# A nanobody against a large polyvalent protein associated domain

The binder covers a surface of helices, strands and loops where aromatic side chains lie among charged and polar ones. The target is a large polyvalent protein associated domain-containing protein, and the binder is a 125-residue nanobody. All complexes here are models, and the outcomes drawn from them are predictions rather than measurements.

Target sequence: MAYMNKEKKAKIVEAVKAVLPKGWKATFAIRHYSTIVCTIRSGPFDLVSKMDHKSVKEGYPDGFTYININHYHAHTYSSDKEFTATLEKIINALNTDNYDRSDIMTDYFNVGHYIDLQFGSWDKPFKNSAA

Starting nanobody: QVQLVESGGGSVQAGGSLRLSCAASGSLSNIYMMGWFRQAPGKEREGVAALEVRTGEEYYADSVKGRFTVSLDNAKNTVYLQMNSLKPEDTALYYCAAFETLRGRGGPIILPAYWGQGTQVTVSA

The two are predicted to dock like this:
């Protein structure tokens, strides 16, 4: 059964900070005792320009940028190879001490913990620190 | 296509209360979350309170917890913000927003796709 506590979070936070690029700022929270939430608050890049998804560019007319990342498919968001590699490193770090014992054929889901990776949050947008 | 119309703004003394309304119309089937944002002069727009339409789960910024309550009247497609114990720091232009779920490569993306024109709230000391 999935669970997250302060001790597991501390290991994950250390691992993520070791792979965050210079100038990327992140915060971490535990949600529902089962989920590590990693929020990239800011970084020295234009987030919208990194995304290949047309609707992301059209949906942000006032610069409010909040994007959840499906960590199972991180390589599908951007053609920028360096950005994609960074996402994959962060996701690997978020999987510290994780496991997946799920059985898709029986809809049985059994993971060590859940991961929520996002840029910005619903109430505060991601900030381009180079702007 | 979604239209949002806010009402209920005004001036009040500190400690007072206001209730904002946001009437939604149009194609609402893809709306994931509705909520309230605010922007004071010289500051960035920030979220205040929001509600997931399907589950009813409520979200609040730390600065308003315990003072503001978001709610939804499904029959009227109207989202409310009850603001109690108002402070001068709450002075801002308040916007209603609706978050749409978009499907794309890699999975769903949630965007604040629709915004109202805003209603002014002014709290005097």
């Amino acid at each position: 059964m999935a669970y997250m506590n302060k001790e597991k979070k501390a290991k994950i936070v250390e691992a993520v900070k070791a792979v965050l690029p210079k100038g990327w700022k992140a915060t971490f929270a535990i949600r529902h005792y089962s989920t590590i939430v990693c929020t990239i608050r800011s970084g020295p890049f234009d987030l919208v320009s990194k995304m290949d998804h047309k609707s992301v560019k059209e949906g942000y007319p006032d610069g409010f940028t909040y994007i959840n990342i499906n960590h199972y498919h991180a390589h599908t968001y951007s053609s920028d190879k360096e950005f994609t590699a960074t996402l994959e490193k962060i996701i690997n770090a978020l999987n510290t001490d994780n496991y997946d014992r799920s059985d898709i054929m029986t809809d049985y889901f059994n993971v060590g913990h859940y991961i929520d990776l996002q840029f910005g949050s619903w109430d505060k947008p991601f900030k381009n620190s180079a702007a | 296509q979604v239209q949002l119309v806010e009402s209920g703004g005004g001036s009040v003394q500190a400690g007072g209360s206001l209730r904002l309304s946001c009437a939604a119309s149009g194609s609402l089937s893809n709306i994931y979350m509705m909520g309230w944002f605010r922007q004071a002069p010289g500051k960035e727009r920030e979220g205040v309170a929001a509600l997931e339409v399907r589950t009813g789960e409520e979200y609040y910024a730390d600065s308003v917890k315990g003072r503001f309550t978001v709610s939804l009247d499904n029959a009227k497609n109207t989202v409310y913000l009850q603001m109690n114990s108002l402070k001068p720091e709450d002075t801002a232009l308040y916007y209603c927003a609706a978050f749409e779920t978009l499907r794309g490569r890699g999975g769903p993306i949630i965007l604040p796709a629709y915004w109202g024109q805003g209603t002014q709230v002014t709290v005097s000391a």

Numbering runs sequentially along each chain, not by an antibody scheme. Each mutant is made from and compared with the reference, the best design so far. Changed residues are always the binder's, and the partners they touch are the target's.

## CDR3 and CDR2 at the target's aromatic residues

The first mutant changes Gly104 to Leu, Leu111 to Ile and Pro112 to Arg, all in CDR3. Gly104 grazes target His53, while Leu111 rests on Tyr60 and Pro112 on Phe64. Predicted affinity decreases. No reliable pose emerges, but reshaping two side chains that meet aromatic rings may spoil their fit.

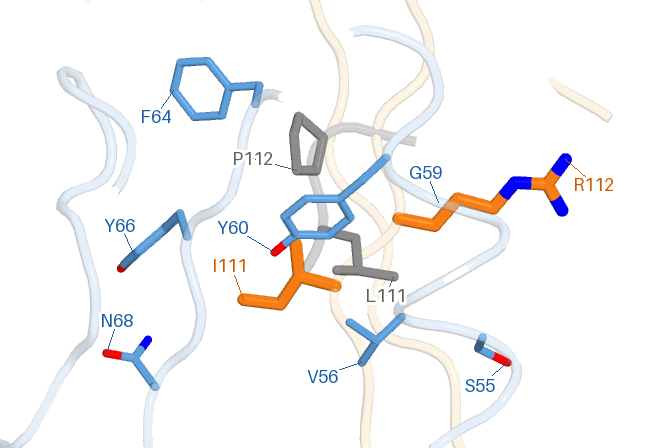
Leu111 to Ile and Pro112 to Arg overlaid on the reference pose, with old side chains gray, new ones orange, and target residues including Tyr60 and Phe64 blue. Each close-up shows one of several predicted models, with close polar atoms joined by dashes; the discussion ignores those that don't recur across predictions.

Ala50 to Trp and Glu57 to Gln in CDR2 come with Arg103 to Ser and Leu111 to Asn. Ala50 lies against target Trp122 and Leu111 against Tyr60; Glu57 and Arg103 only brush His32 and His53, respectively. This mutant is far less likely to bind, by the model, and its placement is uncertain. Crowding at 50 or lost nonpolar contact at 111 could contribute.

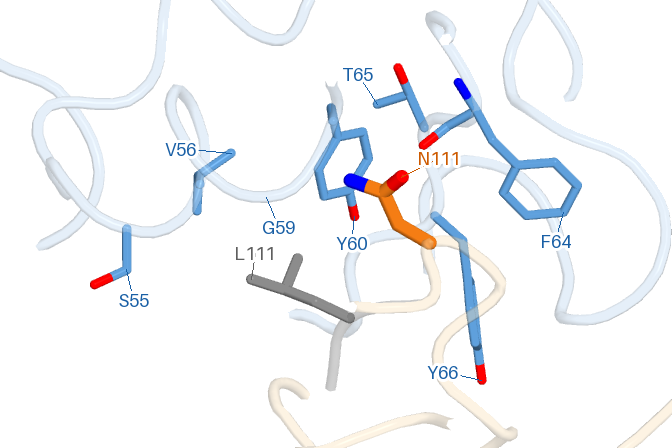
Leu111 to Asn on the reference pose, near target Val56 and Tyr60.

The next changes are Tyr59 to Thr, Phe99 to Tyr, Arg103 to Gln and Arg105 to Lys. Tyr59 meets target Trp122, Phe99 meets Tyr66, and Arg103 skims His53. Arg105 forms a salt bridge with Asp52 and a hydrogen bond to the Thr76 backbone. The result is inferior by the score. Without a dependable pose, the cause stays open.

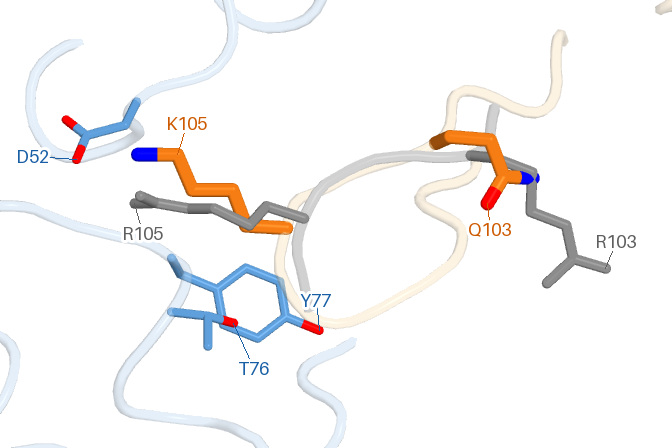
Arg105 to Lys and Arg103 to Gln, with target Asp52, Thr76 and Tyr77.

Ala50 to Pro and Arg105 to Val alter the same contacts with target Trp122, Asp52 and Thr76. The model rates binding as less likely and cannot settle the pose. Proline might distort the strand at 50, and valine cannot form a salt bridge.

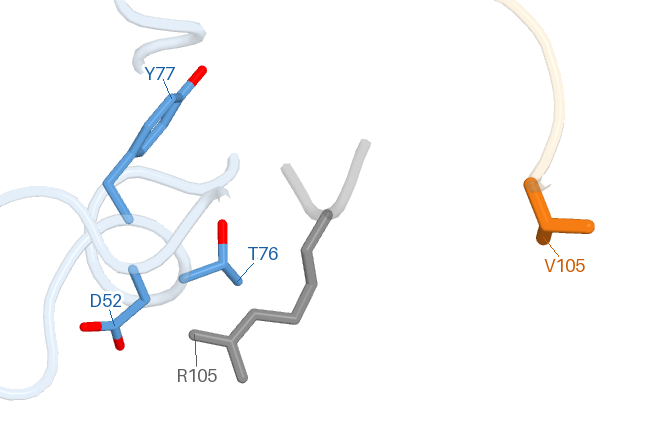
Arg105 to Val on the reference pose, beside target Asp52 and Thr76.

Another mutant combines Ala50 to Phe, Phe99 to Met, Leu102 to Thr and Leu111 to Val. In order, the old residues touch target Trp122, Tyr66, Ser55 (faintly) and Tyr60. Predicted affinity decreases sharply. The new contacts are unresolved, though disturbing several aromatic partners together may be costly.

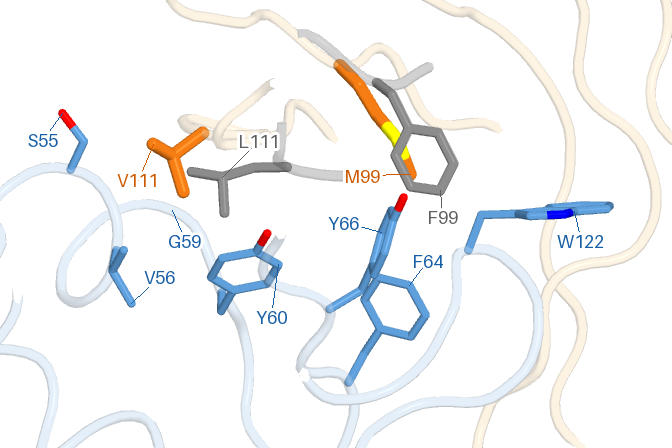
Leu111 to Val and Phe99 to Met, with target Tyr60, Tyr66 and Trp122.

Met33 to His in CDR1 joins Leu102 to Thr and Ile110 to Thr. The old contacts are light: Met33 with target Trp122, Leu102 with Ser55, and Ile110 with Tyr66 and Asn68. By the score, the mutant is far inferior, and no trustworthy complex results. Each change adds polarity, so even loosely placed nonpolar groups may matter.

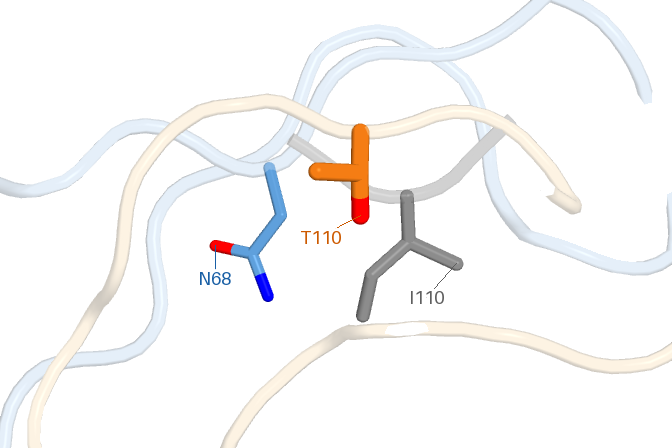
Ile110 to Thr beside target Asn68.

## CDR3 between target His53, Tyr60 and Thr76

Arg105 to Pro replaces the partner of target Asp52 and Thr76, and Leu111 to Thr replaces that of Tyr60. Predicted affinity increases, and this mutant becomes the reference. Pro105 nestles against target His53, Thr76 and Tyr77, with a backbone hydrogen bond to Thr76. Thr111 keeps the Tyr60 contact and bonds to the Gly59 backbone. Binder Arg103 and Trp115 gain hydrogen bonds to Ser55 and Asp62, respectively. Proline's compact, rigid ring may repay the lost salt bridge, but neither change is tested alone.

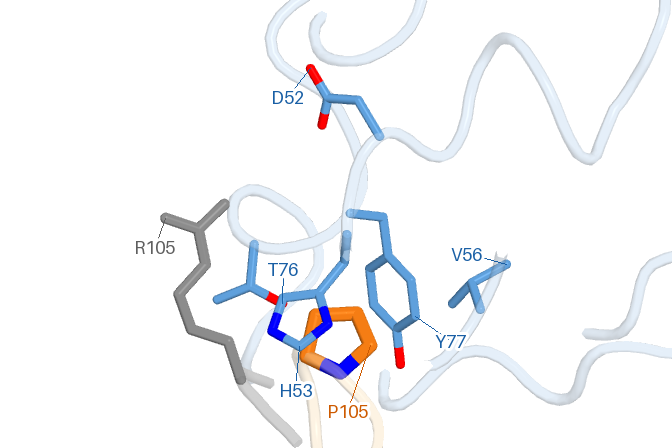
Arg105 to Pro among target His53, Thr76 and Tyr77.

Glu100 to Val changes a residue with no lasting target contact, while Pro105 to Arg replaces the ring beside His53, Thr76 and Tyr77. Binding is less likely, by the model. Arg105 only grazes His53 and Thr76, without regaining its salt bridge, and Val100 finds no partner. Lost packing is a plausible cause, though Val100 could affect the loop's shape.

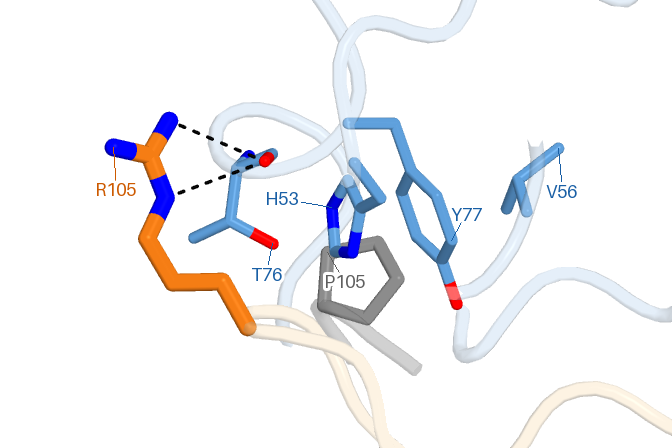
Pro105 to Arg, with target His53, Thr76 and Tyr77.

Phe99 to Tyr, Leu102 to Glu, Pro105 to Ala and Gly106 to Ala follow. Here Phe99 skims target Tyr66 and Trp122, and Leu102 skims Ser55 and Gly59. Pro105 sits as before, and the Gly106 backbone bonds to Asn70 and Thr76. Predicted affinity decreases greatly, with no clear pose. The turn may depend on backbone angles that the proline and glycine pair allows.

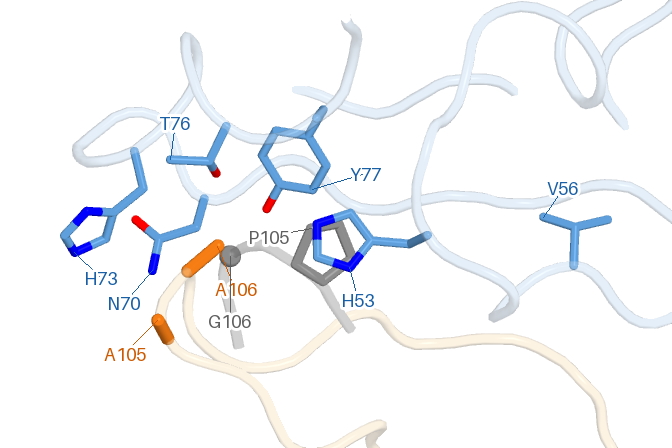
Gly106 to Ala and Pro105 to Ala near target His53, Asn70 and Thr76.

Glu58 to Thr is combined with Gly104 to Val and Thr111 to Leu. Glu58 has no steady partner, Gly104 brushes target His53 and Ser55, and Thr111 engages Gly59 and Tyr60. Superior by the score, this mutant takes over as the reference. Val104 now presses on target His53, and Leu111 covers Gly59 and Tyr60. Binder Leu102 settles against Ser55 and Val56, and Ile109 against Tyr77, although Pro105 loses its packing with Thr76 and Tyr77. Added nonpolar contact probably outweighs the lost hydrogen bonding.

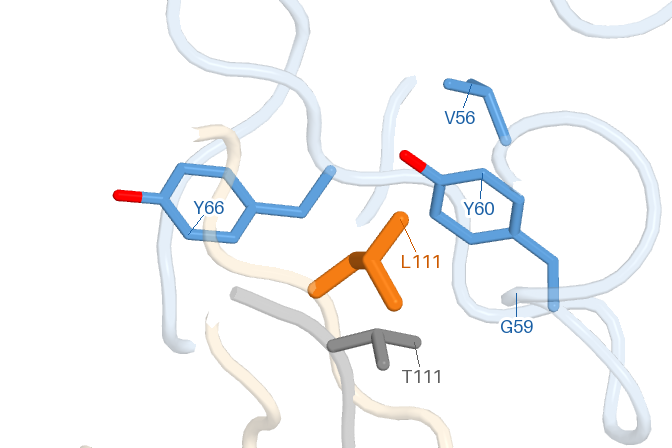
Thr111 to Leu beside target Gly59 and Tyr60.

Pro105 to Arg and Leu111 to Arg put positive charges where proline meets target His53 and Thr76 and leucine meets Gly59 and Tyr60. Predicted affinity is about unchanged, and the reference stays. Arg105 hardly reaches Thr76, but Arg111 lies along Tyr60 and bonds to the Ser55 backbone. Binder Leu102 and Arg103 also pick up His53, which may offset the loss of proline.

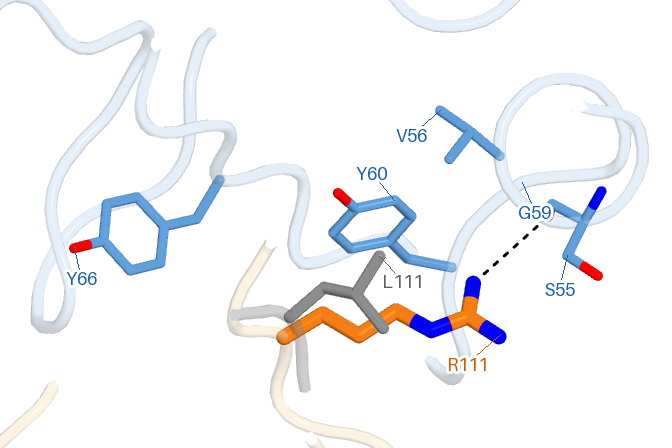
Leu111 to Arg, with target Ser55 and Tyr60.

## CDR3 and its neighbors, from target Phe64 to Asn70

Leu102 to Arg and Pro112 to Ile change residues that lie on target Ser55 and Val56, and on Tyr60 and Phe64, respectively. The model finds this mutant far less likely to bind. Arg102 holds on to Ser55, but Ile112 makes only glancing contacts, and binder Arg45 loses its salt bridge to Asp62. Proline may be what seats this end of CDR3 on Phe64.

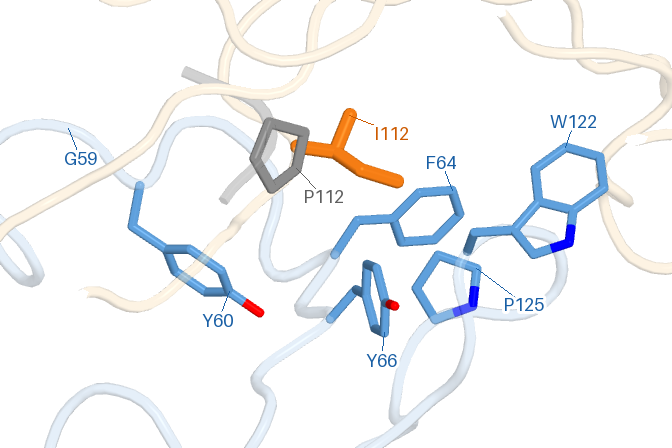
Pro112 to Ile near target Tyr60, Phe64 and Trp122.

Tyr59 to Leu comes with Ile110 to Met and Ala113 to Val. Tyr59 leans on target Trp122, Ile110 just reaches Tyr66, and Ala113 brushes Gly59 and Pro61. A large decrease in predicted affinity follows. The new side chains keep similar contacts, which explains little, although binder Phe37, Ile109 and Leu111 each lose some packing.

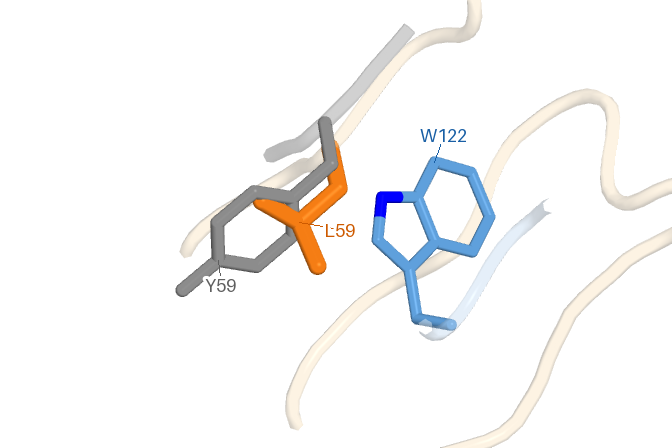
Tyr59 to Leu beside target Trp122.

The next mutant carries Pro105 to Gln, Gly106 to Thr, Gly107 to Gln and Ala113 to Tyr. Pro105 engages target His53 and Thr76, Gly106 bonds to Asn70, Gly107 grazes Asn70, and Ala113 grazes Gly59 and Pro61. It is far inferior by the score. Gln107 bonds to Asn70 and His73, and Tyr113 reaches Phe64, but positions 105 and 106 largely let go. The new contacts apparently cannot make up for a well-seated turn.

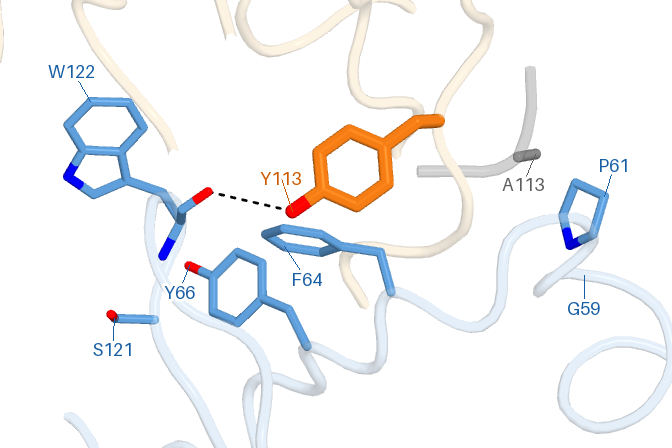
Ala113 to Tyr, with target Gly59, Pro61 and Phe64.

Pro105 to Glu, Gly106 to Pro, Leu111 to Gly and Pro112 to Tyr alter both the turn at target His53, Asn70 and Thr76 and the stretch over Gly59, Tyr60 and Phe64. Binding becomes much less likely, by the model, which yields no firm placement. Moving glycines and prolines around probably reshapes CDR3.

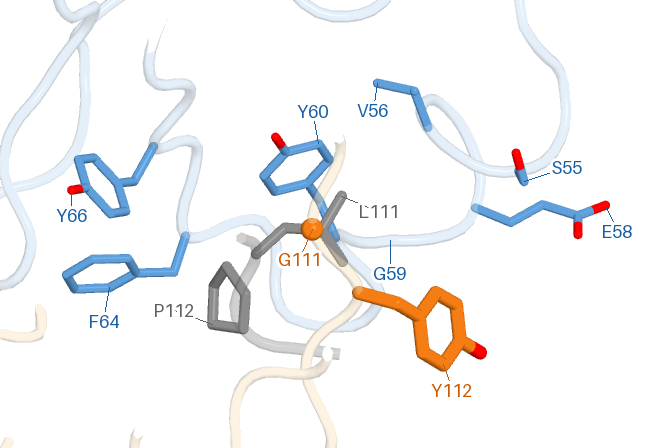
Pro112 to Tyr and Leu111 to Gly on the reference pose, near target Tyr60 and Phe64.

Ala50 to Met, Gly107 to Ser and Leu111 to Trp all add bulk. Ala50 abuts target Trp122, Gly107 skims Asn70, and Leu111 covers Gly59 and Tyr60. Predicted affinity decreases steeply. The pose is uncertain, so crowding at 50 or 111 is only an inference.

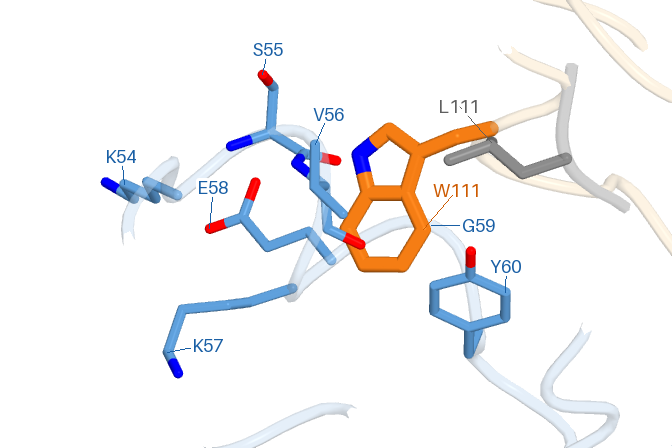
Leu111 to Trp on the reference pose, beside target Val56, Gly59 and Tyr60.

## The target's strands and Trp122

Phe99 to Tyr, Thr101 to Val, Gly107 to Ala and Pro108 to Asp are made together. Phe99 rests on target Tyr66 and Gly107 brushes Asn70; the other two lack steady partners. This mutant is more likely to bind, by the model, and becomes the reference.

The pose shifts. Tyr99 lies against target Trp122 and bonds to its backbone, Ala107 fits against Ile69 and Tyr77, and Asp108 pairs backbone to backbone with Asn68. Unlike proline, aspartate has a backbone NH, which may help CDR3 run along this strand. Binder Met33 gains packing with Trp122 and Glu57 a bond to His32, while framework Arg45 and Gly47 lose their links to Asp62 and Asp123. Tyr99 also appears in two inferior mutants, so any benefit from it may depend on its companions.

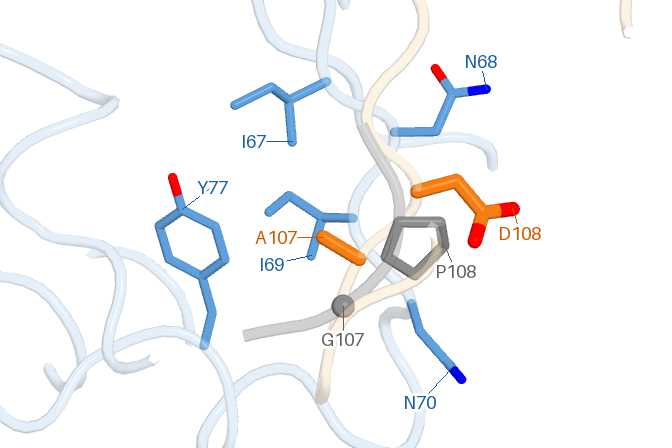
Gly107 to Ala and Pro108 to Asp near target Asn68, Ile69 and Tyr77, with the old binder overlaid on the new pose.

Glu57 to Gln removes the charge from a residue that forms a salt bridge with target Arg31 and bonds to His32, while Tyr99 to Ile replaces the ring on Trp122. The mutant is inferior by the score. Neither new side chain keeps a steady contact, and binder Met33 leaves Trp122. Renewed framework bonds to target Lys127 and Asp123 seem too little to compensate.

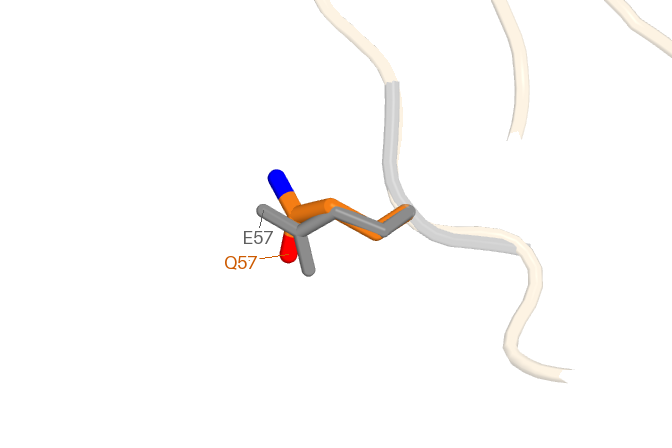
Glu57 to Gln, with the old binder overlaid on the new pose and no target residue near enough to draw.

## The whole interface

The best design differs from the start by Glu58 to Thr, Phe99 to Tyr, Thr101 to Val, Gly104 to Val, Arg105 to Pro, Gly107 to Ala and Pro108 to Asp. Its predicted affinity is far higher, and its interface is modeled with confidence.

Final nanobody: QVQLVESGGGSVQAGGSLRLSCAASGSLSNIYMMGWFRQAPGKEREGVAALEVRTGETYYADSVKGRFTVSLDNAKNTVYLQMNSLKPEDTALYYCAAYEVLRVPGADIILPAYWGQGTQVTVSA

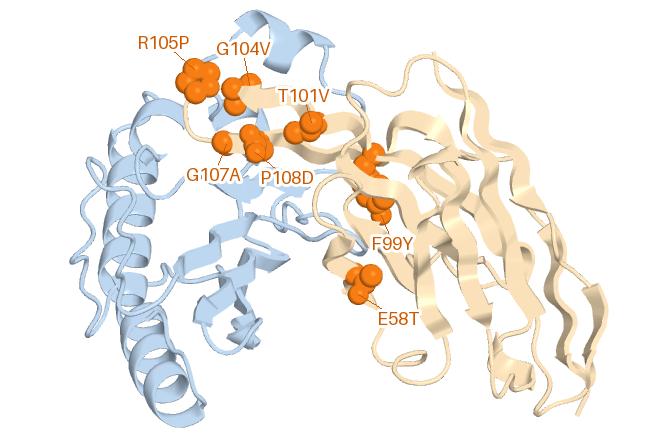
The final complex, with the target pale blue, the binder pale orange and side chains that differ from the start as orange spheres.

The predictions favor a CDR3 whose backbone, at Gly106, Asp108 and Ile110, pairs with target Asn70, Asn68 and Tyr66. Around it they favor nonpolar binder side chains: Val104 on Val56, Pro105 on His53, Ala107 on Ile69 and Tyr77, Ile109 on Met51, Tyr60 and Ile67, Leu111 on Tyr60 and Pro61, and Pro112 on Phe64. Position 111 also accepts threonine or arginine in some combinations. Target Trp122 is best surrounded by binder Met33, a small Ala50, and aromatic Tyr59 and Tyr99, with an acidic residue at 57 facing target Arg31.

Because no change is tested alone, the cautions are tentative. The predictions disfavor enlarging Ala50, replacing Gly106 or Pro112, and removing the aromatic rings at binder positions 59 and 99.